Scientist: Which surface of the target does the binder cover?

Colleague: The site is a patch of beta strands and adjoining loops on the Arabidopsis thaliana protein yippee-like At3g55890. All structures and outcomes here are computed predictions, and none is confirmed by experiment.

Scientist: The target sequence is: MGRVFMVDLEGNIYICKLCKTHLSTDQDIMSKSFQCKNGRAYLFNNVVNVSVGEKEDRMMITGLHNVVDIFCVGCGSNVGWKYEFAHEKSQKYKEGKSVLELYKISGPHDSNDLVSDGDDA

The binder is a nanobody, numbered sequentially along its chain, and it starts as: QLQLVESGGGLVQAGGSLRLSCTASGSPDLMGWFRQGPGKEREFVAVIRWNGDSSYYVDSVKGRFTISRDNAKNTLYLQMNSLKSEDTAVYYCAARNEYYSGGSTYWGKGTRVTVSS

Backbone model:
Amino acid sequence: MGRVFMVDLEGNIYICKLCKTHLSTDQDIMSKSFQCKNGRAYLFNNVVNVSVGEKEDRMMITGLHNVVDIFCVGCGSNVGWKYEFAHEKSQKYKEGKSVLELYKISGPHDSNDLVSDGDDA
Amino acid sequence: QLQLVESGGGLVQAGGSLRLSCTASGSPDLMGWFRQGPGKEREFVAVIRWNGDSSYYVDSVKGRFTISRDNAKNTLYLQMNSLKSEDTAVYYCAARNEYYSGGSTYWGKGTRVTVSS
């Protein structure tokens, strides 16, 4: 019964820091070059076990995007956002992908593996 | 509660230049310019990060427009050179204090730019 609404991931996983719900894997990382106000973030190809908030247009350093906030289904914590639409051609690769903020999650090595000096968001 | 007031719009001939200003009542994390031409949707023009030189432009204005900030005056600028009739629009200053969730985009009331051929 508890697995009706949750996916169990295998391998090198990222989990919600508060409730340990599985969110994504190392293999799903598309970019480590994202920055948020509270620290770094990773762009993931696929994120599971999240619910979505309301769609909104949000100004980001790379232009206007339509996004939804995403929330851990285990505890309700906001863990990042998902790109629904990118207005700029160069940013279209983000559509359907999700950003997880590193201070909200725990990774497989729990390390500060540094990413490039990228300034994506 | 963040207030944005644009100025500097006007009538200018094609090939000319114009400088827009936007004064903010605080120090947001991001500021930018959007525009809405007649019968068109509002479109992104340029954005700059408050604490650095990171900026980004829509392709149609690259090399012609320059976004900048004077943080001491809480003022955003858009230097528009080599203006074209396609640049005719109401230009809106925009700002955002949080750049993932819980933050809102604040908008000015706009300043009209008309480029005559």

What does L30->M + Y99->L do to this binder?

Colleague: It is predicted to be neutral. Neither the starting nanobody nor this variant settles into a reliable position on the target, so there are no contacts to compare. The start remains the working design.

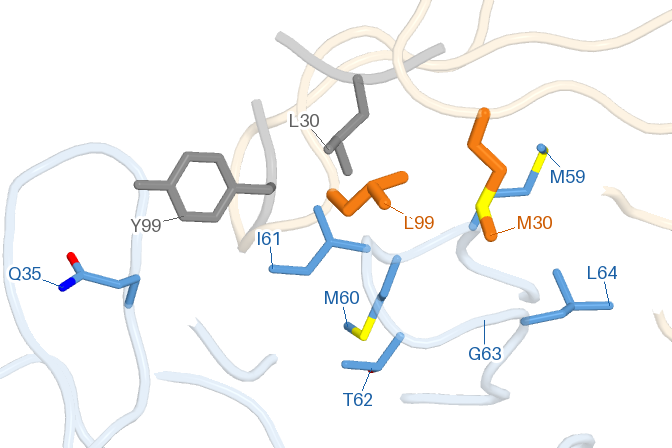
Binder swaps L30->M + Y99->L are shown with target Q35 and M59 to L64, with old side chains gray, new ones orange and target residues blue. In every panel, a dashed line is a polar contact in that particular model; the text counts only contacts that most of the models share.

Scientist: What about R96->K + Y99->D?

Colleague: Predicted affinity is just as poor. The pair keeps one positive charge and adds a negative one, but placement stays uncertain.

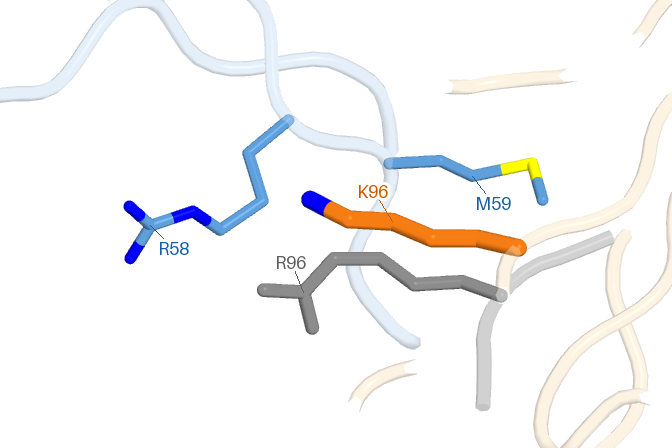
Binder swap R96->K is shown with target R58 and M59.

Scientist: And R96->K + N97->P + Y99->D + Y100->R?

Colleague: There is no predicted gain. Adding a rigid proline and an arginine to that pair still gives no dependable interface.

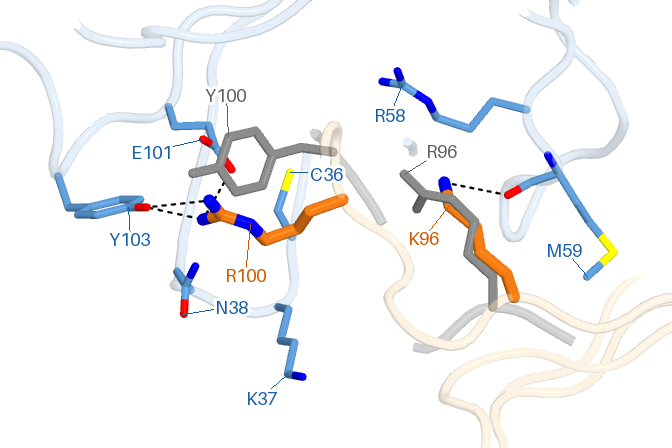
Binder swaps R96->K + Y100->R appear with target K37, R58, M59 and E101.

Scientist: How does L30->M + M31->R fare?

Colleague: It is expected to leave affinity equally weak, with the binder's position unresolved.

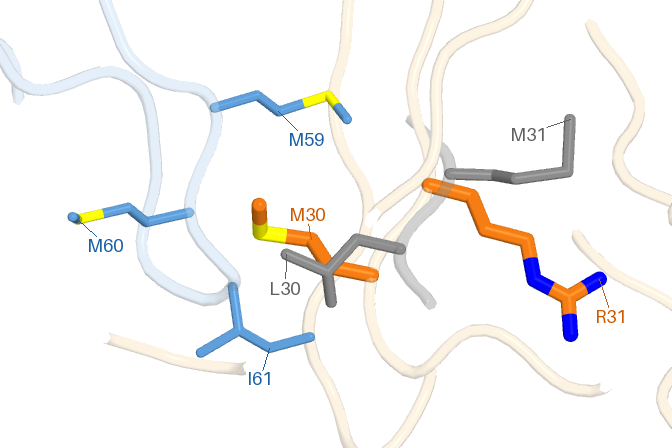
Binder swaps L30->M + M31->R appear with target M59, M60 and I61.

Scientist: What comes of I48->V + S101->F?

Colleague: This trial is also predicted to be neutral. Trimming one side chain and adding an aromatic ring yields no contacts to trust.

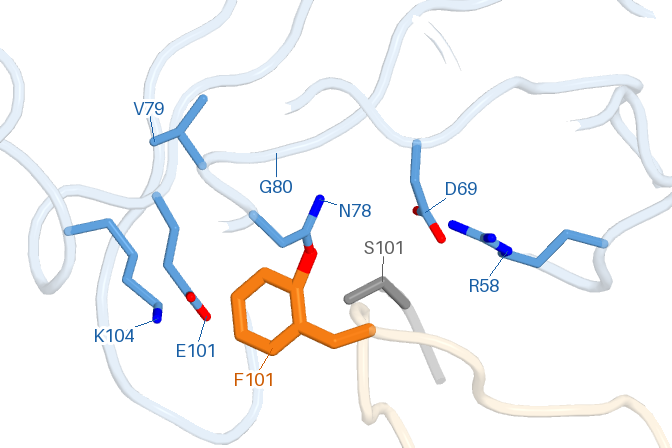
Binder swap S101->F is shown with target R58, D69, N78 and E101.

Scientist: And Y100->R alone?

Colleague: Predicted affinity is about the same, and docking is uncertain with either residue.

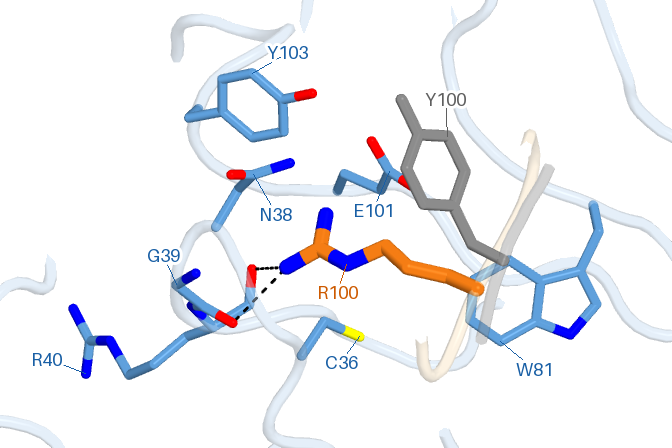
Binder swap Y100->R is shown with target C36, W81, E101 and Y103.

Scientist: What about L30->Y + V47->F + A94->M + R96->L?

Colleague: That brings neither a predicted gain nor a loss. These largely hydrophobic replacements leave the binder without a settled site.

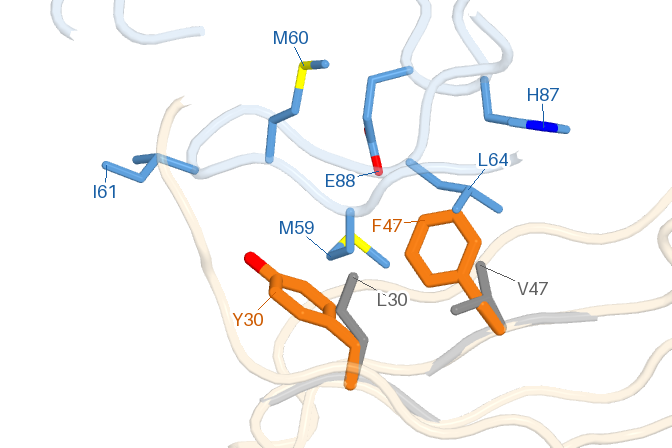
Binder swaps L30->Y + V47->F appear with target M59, I61 and E88, with the old binder laid onto the new pose.

Scientist: And R49->K + R96->K + Y99->D + Y100->R?

Colleague: Predicted affinity stays as low as before, again without a credible interface. The working design is still the starting sequence.

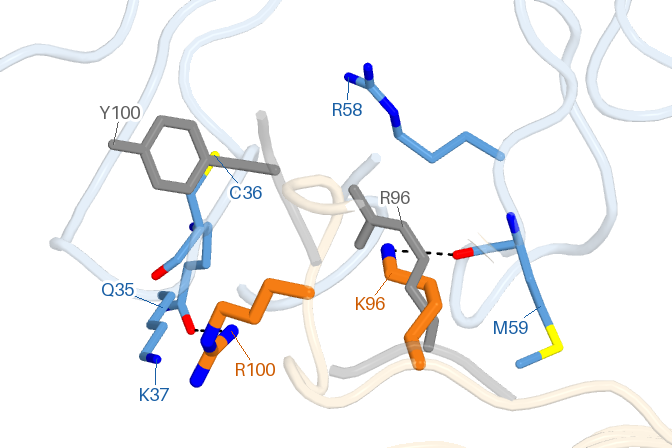
Binder swaps R96->K + Y100->R appear with target K37, R58 and M59, with the old binder superimposed on the new pose.

Scientist: What does Y99->D do by itself?

Colleague: It gives a predicted gain and is carried into the working design. The binder now has a defined position, where its D99 rests against target K37 and forms a salt bridge. Pairing with that lysine plausibly anchors the loop in a way that uncharged tyrosine or leucine cannot. The earlier trials containing this swap all included R96->K, and one differed by nothing else, so the benefit appears to need the binder's R96 too.

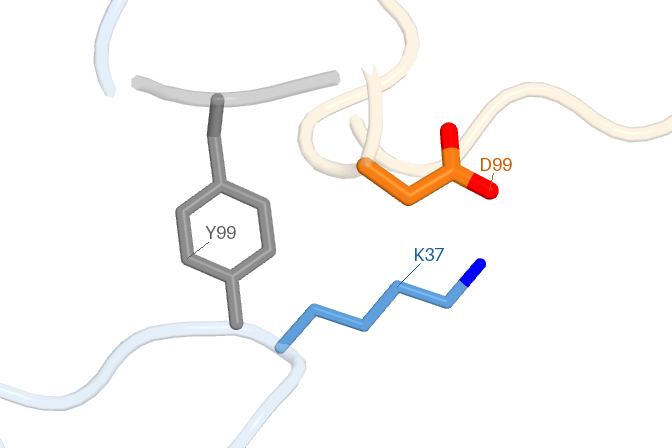
Binder swap Y99->D is shown with target K37, with the old binder laid onto the new pose.

Scientist: From there, what about R96->E + Y100->R + G103->K + T105->N?

Colleague: Predicted affinity is far lower, so the set is dropped. Beforehand, binder R96 lies against target R58 despite their like charges, while binder G103 grazes target E56 and binder T105 brushes target D57 to M59. Binder Y100 has no consistent contact. Afterwards, the binder cannot be placed reliably. Losing R96 is a reasonable suspect, but four simultaneous swaps leave the cause open.

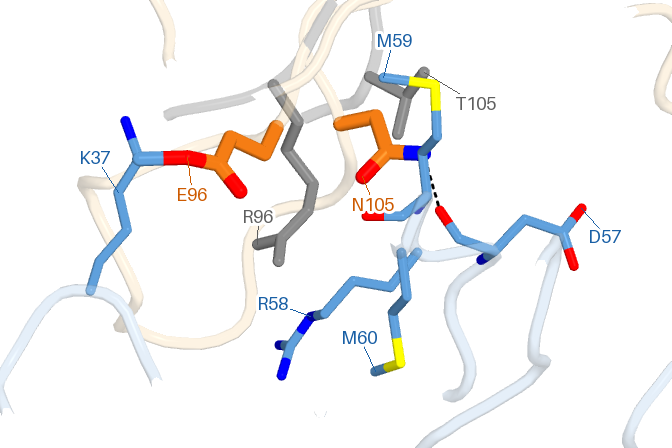
Binder swaps R96->E + T105->N appear with target K37 and D57 to M60.

Scientist: What happens with R49->K alone?

Colleague: It is predicted to be deleterious, and arginine stays. Binder R49 hydrogen bonds to the backbone of target Q35, leans on I61 and forms a salt bridge with D119. With lysine, the whole placement becomes uncertain. Both residues are positive, so arginine's broad, flat tip with its several hydrogen bond donors probably matters beyond charge.

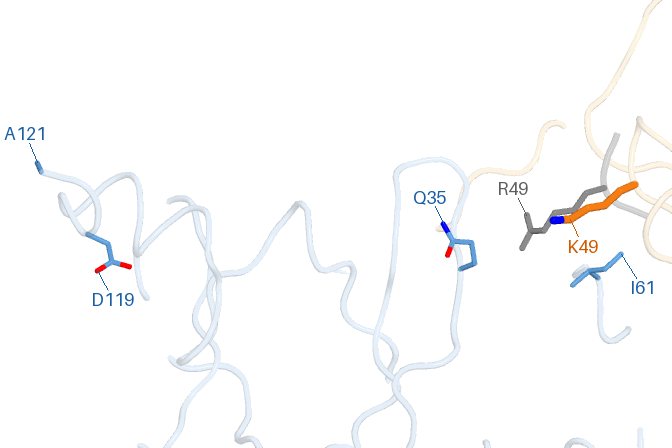
Binder swap R49->K is shown with target Q35, I61 and D119.

Scientist: And R49->Y + S54->E + A94->L + S101->H?

Colleague: That is a large predicted loss, leaving the working design unchanged. No dependable interface survives. Besides removing R49, it alters binder S54, which hydrogen bonds to target D119, binder A94, which sits against target M59, and binder S101, which skims target D69 and N78. Glutamate might repel D119 and leucine might crowd M59, but neither swap is isolated.

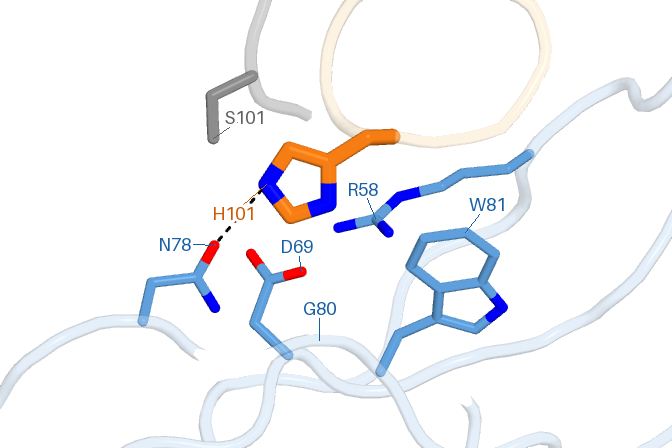
Binder swap S101->H appears with target R58, D69 and N78, with the old binder superimposed on the new pose.

Scientist: How about D29->Y + N97->P + Y100->R + T105->N?

Colleague: Predicted affinity is far higher, and all four enter the working design. The binder shifts on the target. Its Y29 stays against target K37, trading aspartate's salt bridge for a hydrogen bond to that residue's backbone. Binder P97 lightly touches K37, where asparagine had no steady partner. Binder N105 turns threonine's glancing contacts into hydrogen bonds to the backbone of target D57 and M59, and it packs against M59. An amide can both donate and accept hydrogen bonds, which suits exposed strand backbone.

Binder R100 comes near target K104, a like charge that does not explain the gain. Elsewhere, binder R96 gains a salt bridge with target E56, and binder E98 takes over the bridge to target K37 as binder D99 switches to its backbone. No single swap earns the credit. Y100->R and T105->N also belonged to a strongly deleterious set, so their company matters.

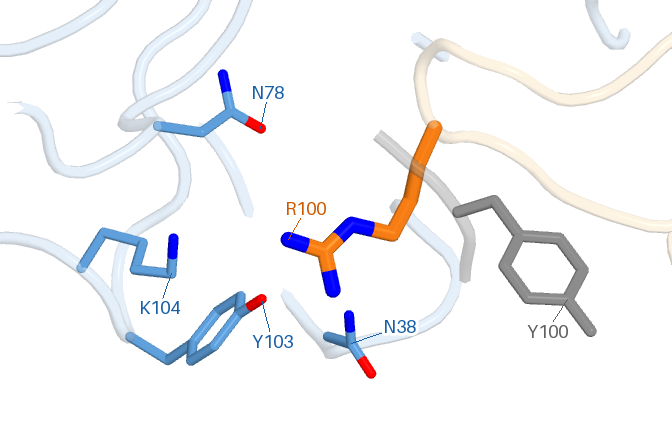
Binder swap Y100->R is shown with target N38, N78, Y103 and K104.

Scientist: What does N105->K do?

Colleague: It is predicted to destabilize the complex greatly, so asparagine is kept. Lysine still lies against target M59, but the hydrogen bonds to the D57 and M59 backbone disappear. Binder L30, F44 and R49 also lose interactions with target I61, T62 and Q35, respectively. New contacts elsewhere, including hydrogen bonds to target D120 and S90, do not compensate. The short amide probably holds the binder in register along the strand.

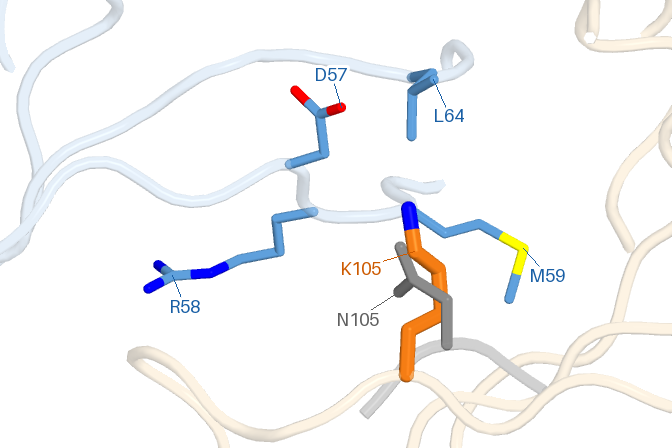
Binder swap N105->K is shown with target D57, R58, M59 and L64.

Scientist: And R49->K in this working design?

Colleague: It is expected to reduce affinity and is not kept. Lysine makes a salt bridge with target D119 but gives up arginine's hydrogen bond to the Q35 backbone and its packing against Q35 and I61. Binder S54, Y56 and R100 pick up contacts without making up the difference. As before, positive charge alone seems insufficient here.

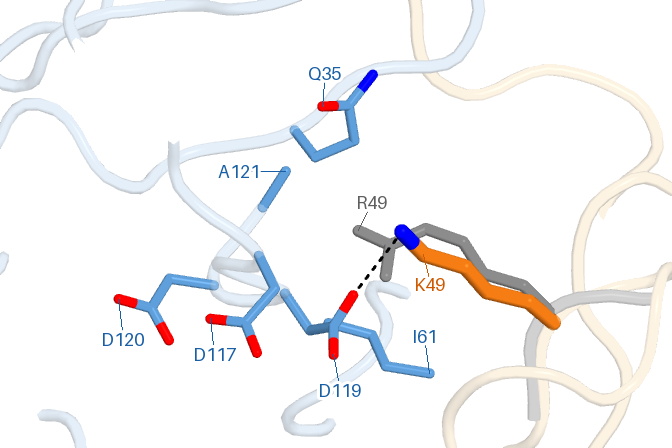
Binder swap R49->K appears with target Q35, I61, D119 and D120.

Scientist: What about Y56->K + D99->E?

Colleague: The pair is expected to enhance affinity, and both are carried forward. Binder Y56 lay against target I61 and T62, whereas K56 lies against I61 and D119, in an acidic stretch that may suit lysine. Binder E99 keeps the packing and backbone hydrogen bond to target K37 and also reaches C36, though it remains near the like charge of target E101.

Meanwhile, binder R100 leaves target K104, gaining a salt bridge with D69 and a hydrogen bond to the G80 backbone, although it approaches the positive R58. Binder L30 loses its contact with target I61, and binder E98 its bridge to target K37. The rearranged R100 may contribute, but the effects of the two swaps cannot be separated.

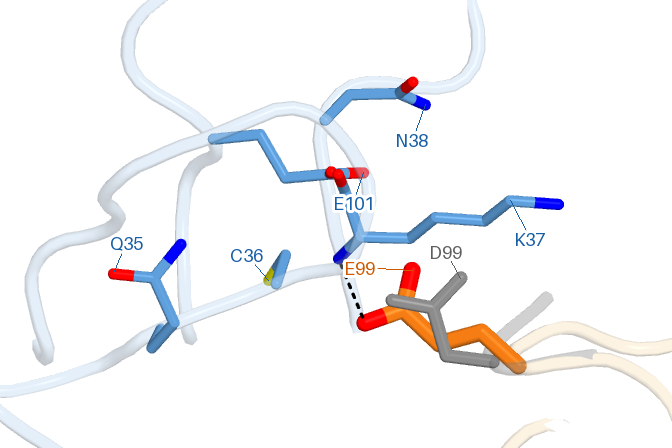
Binder swap D99->E is shown with target C36, K37 and E101.

Scientist: Which design is best overall?

Colleague: This working design, whose predicted affinity is far above that of the start. It carries D29->Y + Y56->K + N97->P + Y99->E + Y100->R + T105->N and reads: QLQLVESGGGLVQAGGSLRLSCTASGSPYLMGWFRQGPGKEREFVAVIRWNGDSSKYVDSVKGRFTISRDNAKNTLYLQMNSLKSEDTAVYYCAARPEERSGGSNYWGKGTRVTVSS

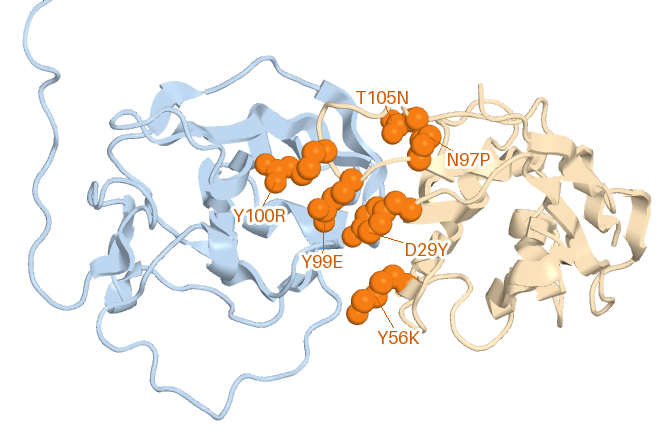
The final complex shows the target in pale blue and the binder in pale orange, with side chains that differ from the start as orange spheres.

Scientist: So what does this target want from a binder?

Colleague: The predictions favor hydrophobic cover over target M59, I61 and L64, supplied by binder L30, F34, V47, A94 and W107, surrounded by polar anchors. The best supported anchors on the binder are an acidic residue at 99 beside target K37, asparagine at 105 for the target's D57 and M59 backbone, arginine at 49 for target Q35 and I61, and arginine at 96 beside target E56 and R58. Binder Y29, P97, K56 and R100 fit as well, though their support comes only from combined swaps.

The predictions argue against lysine at binder positions 49, 96 and 105. Keeping a charge, or even gaining a salt bridge, does not appear to replace a side chain whose shape and hydrogen bonds match this surface.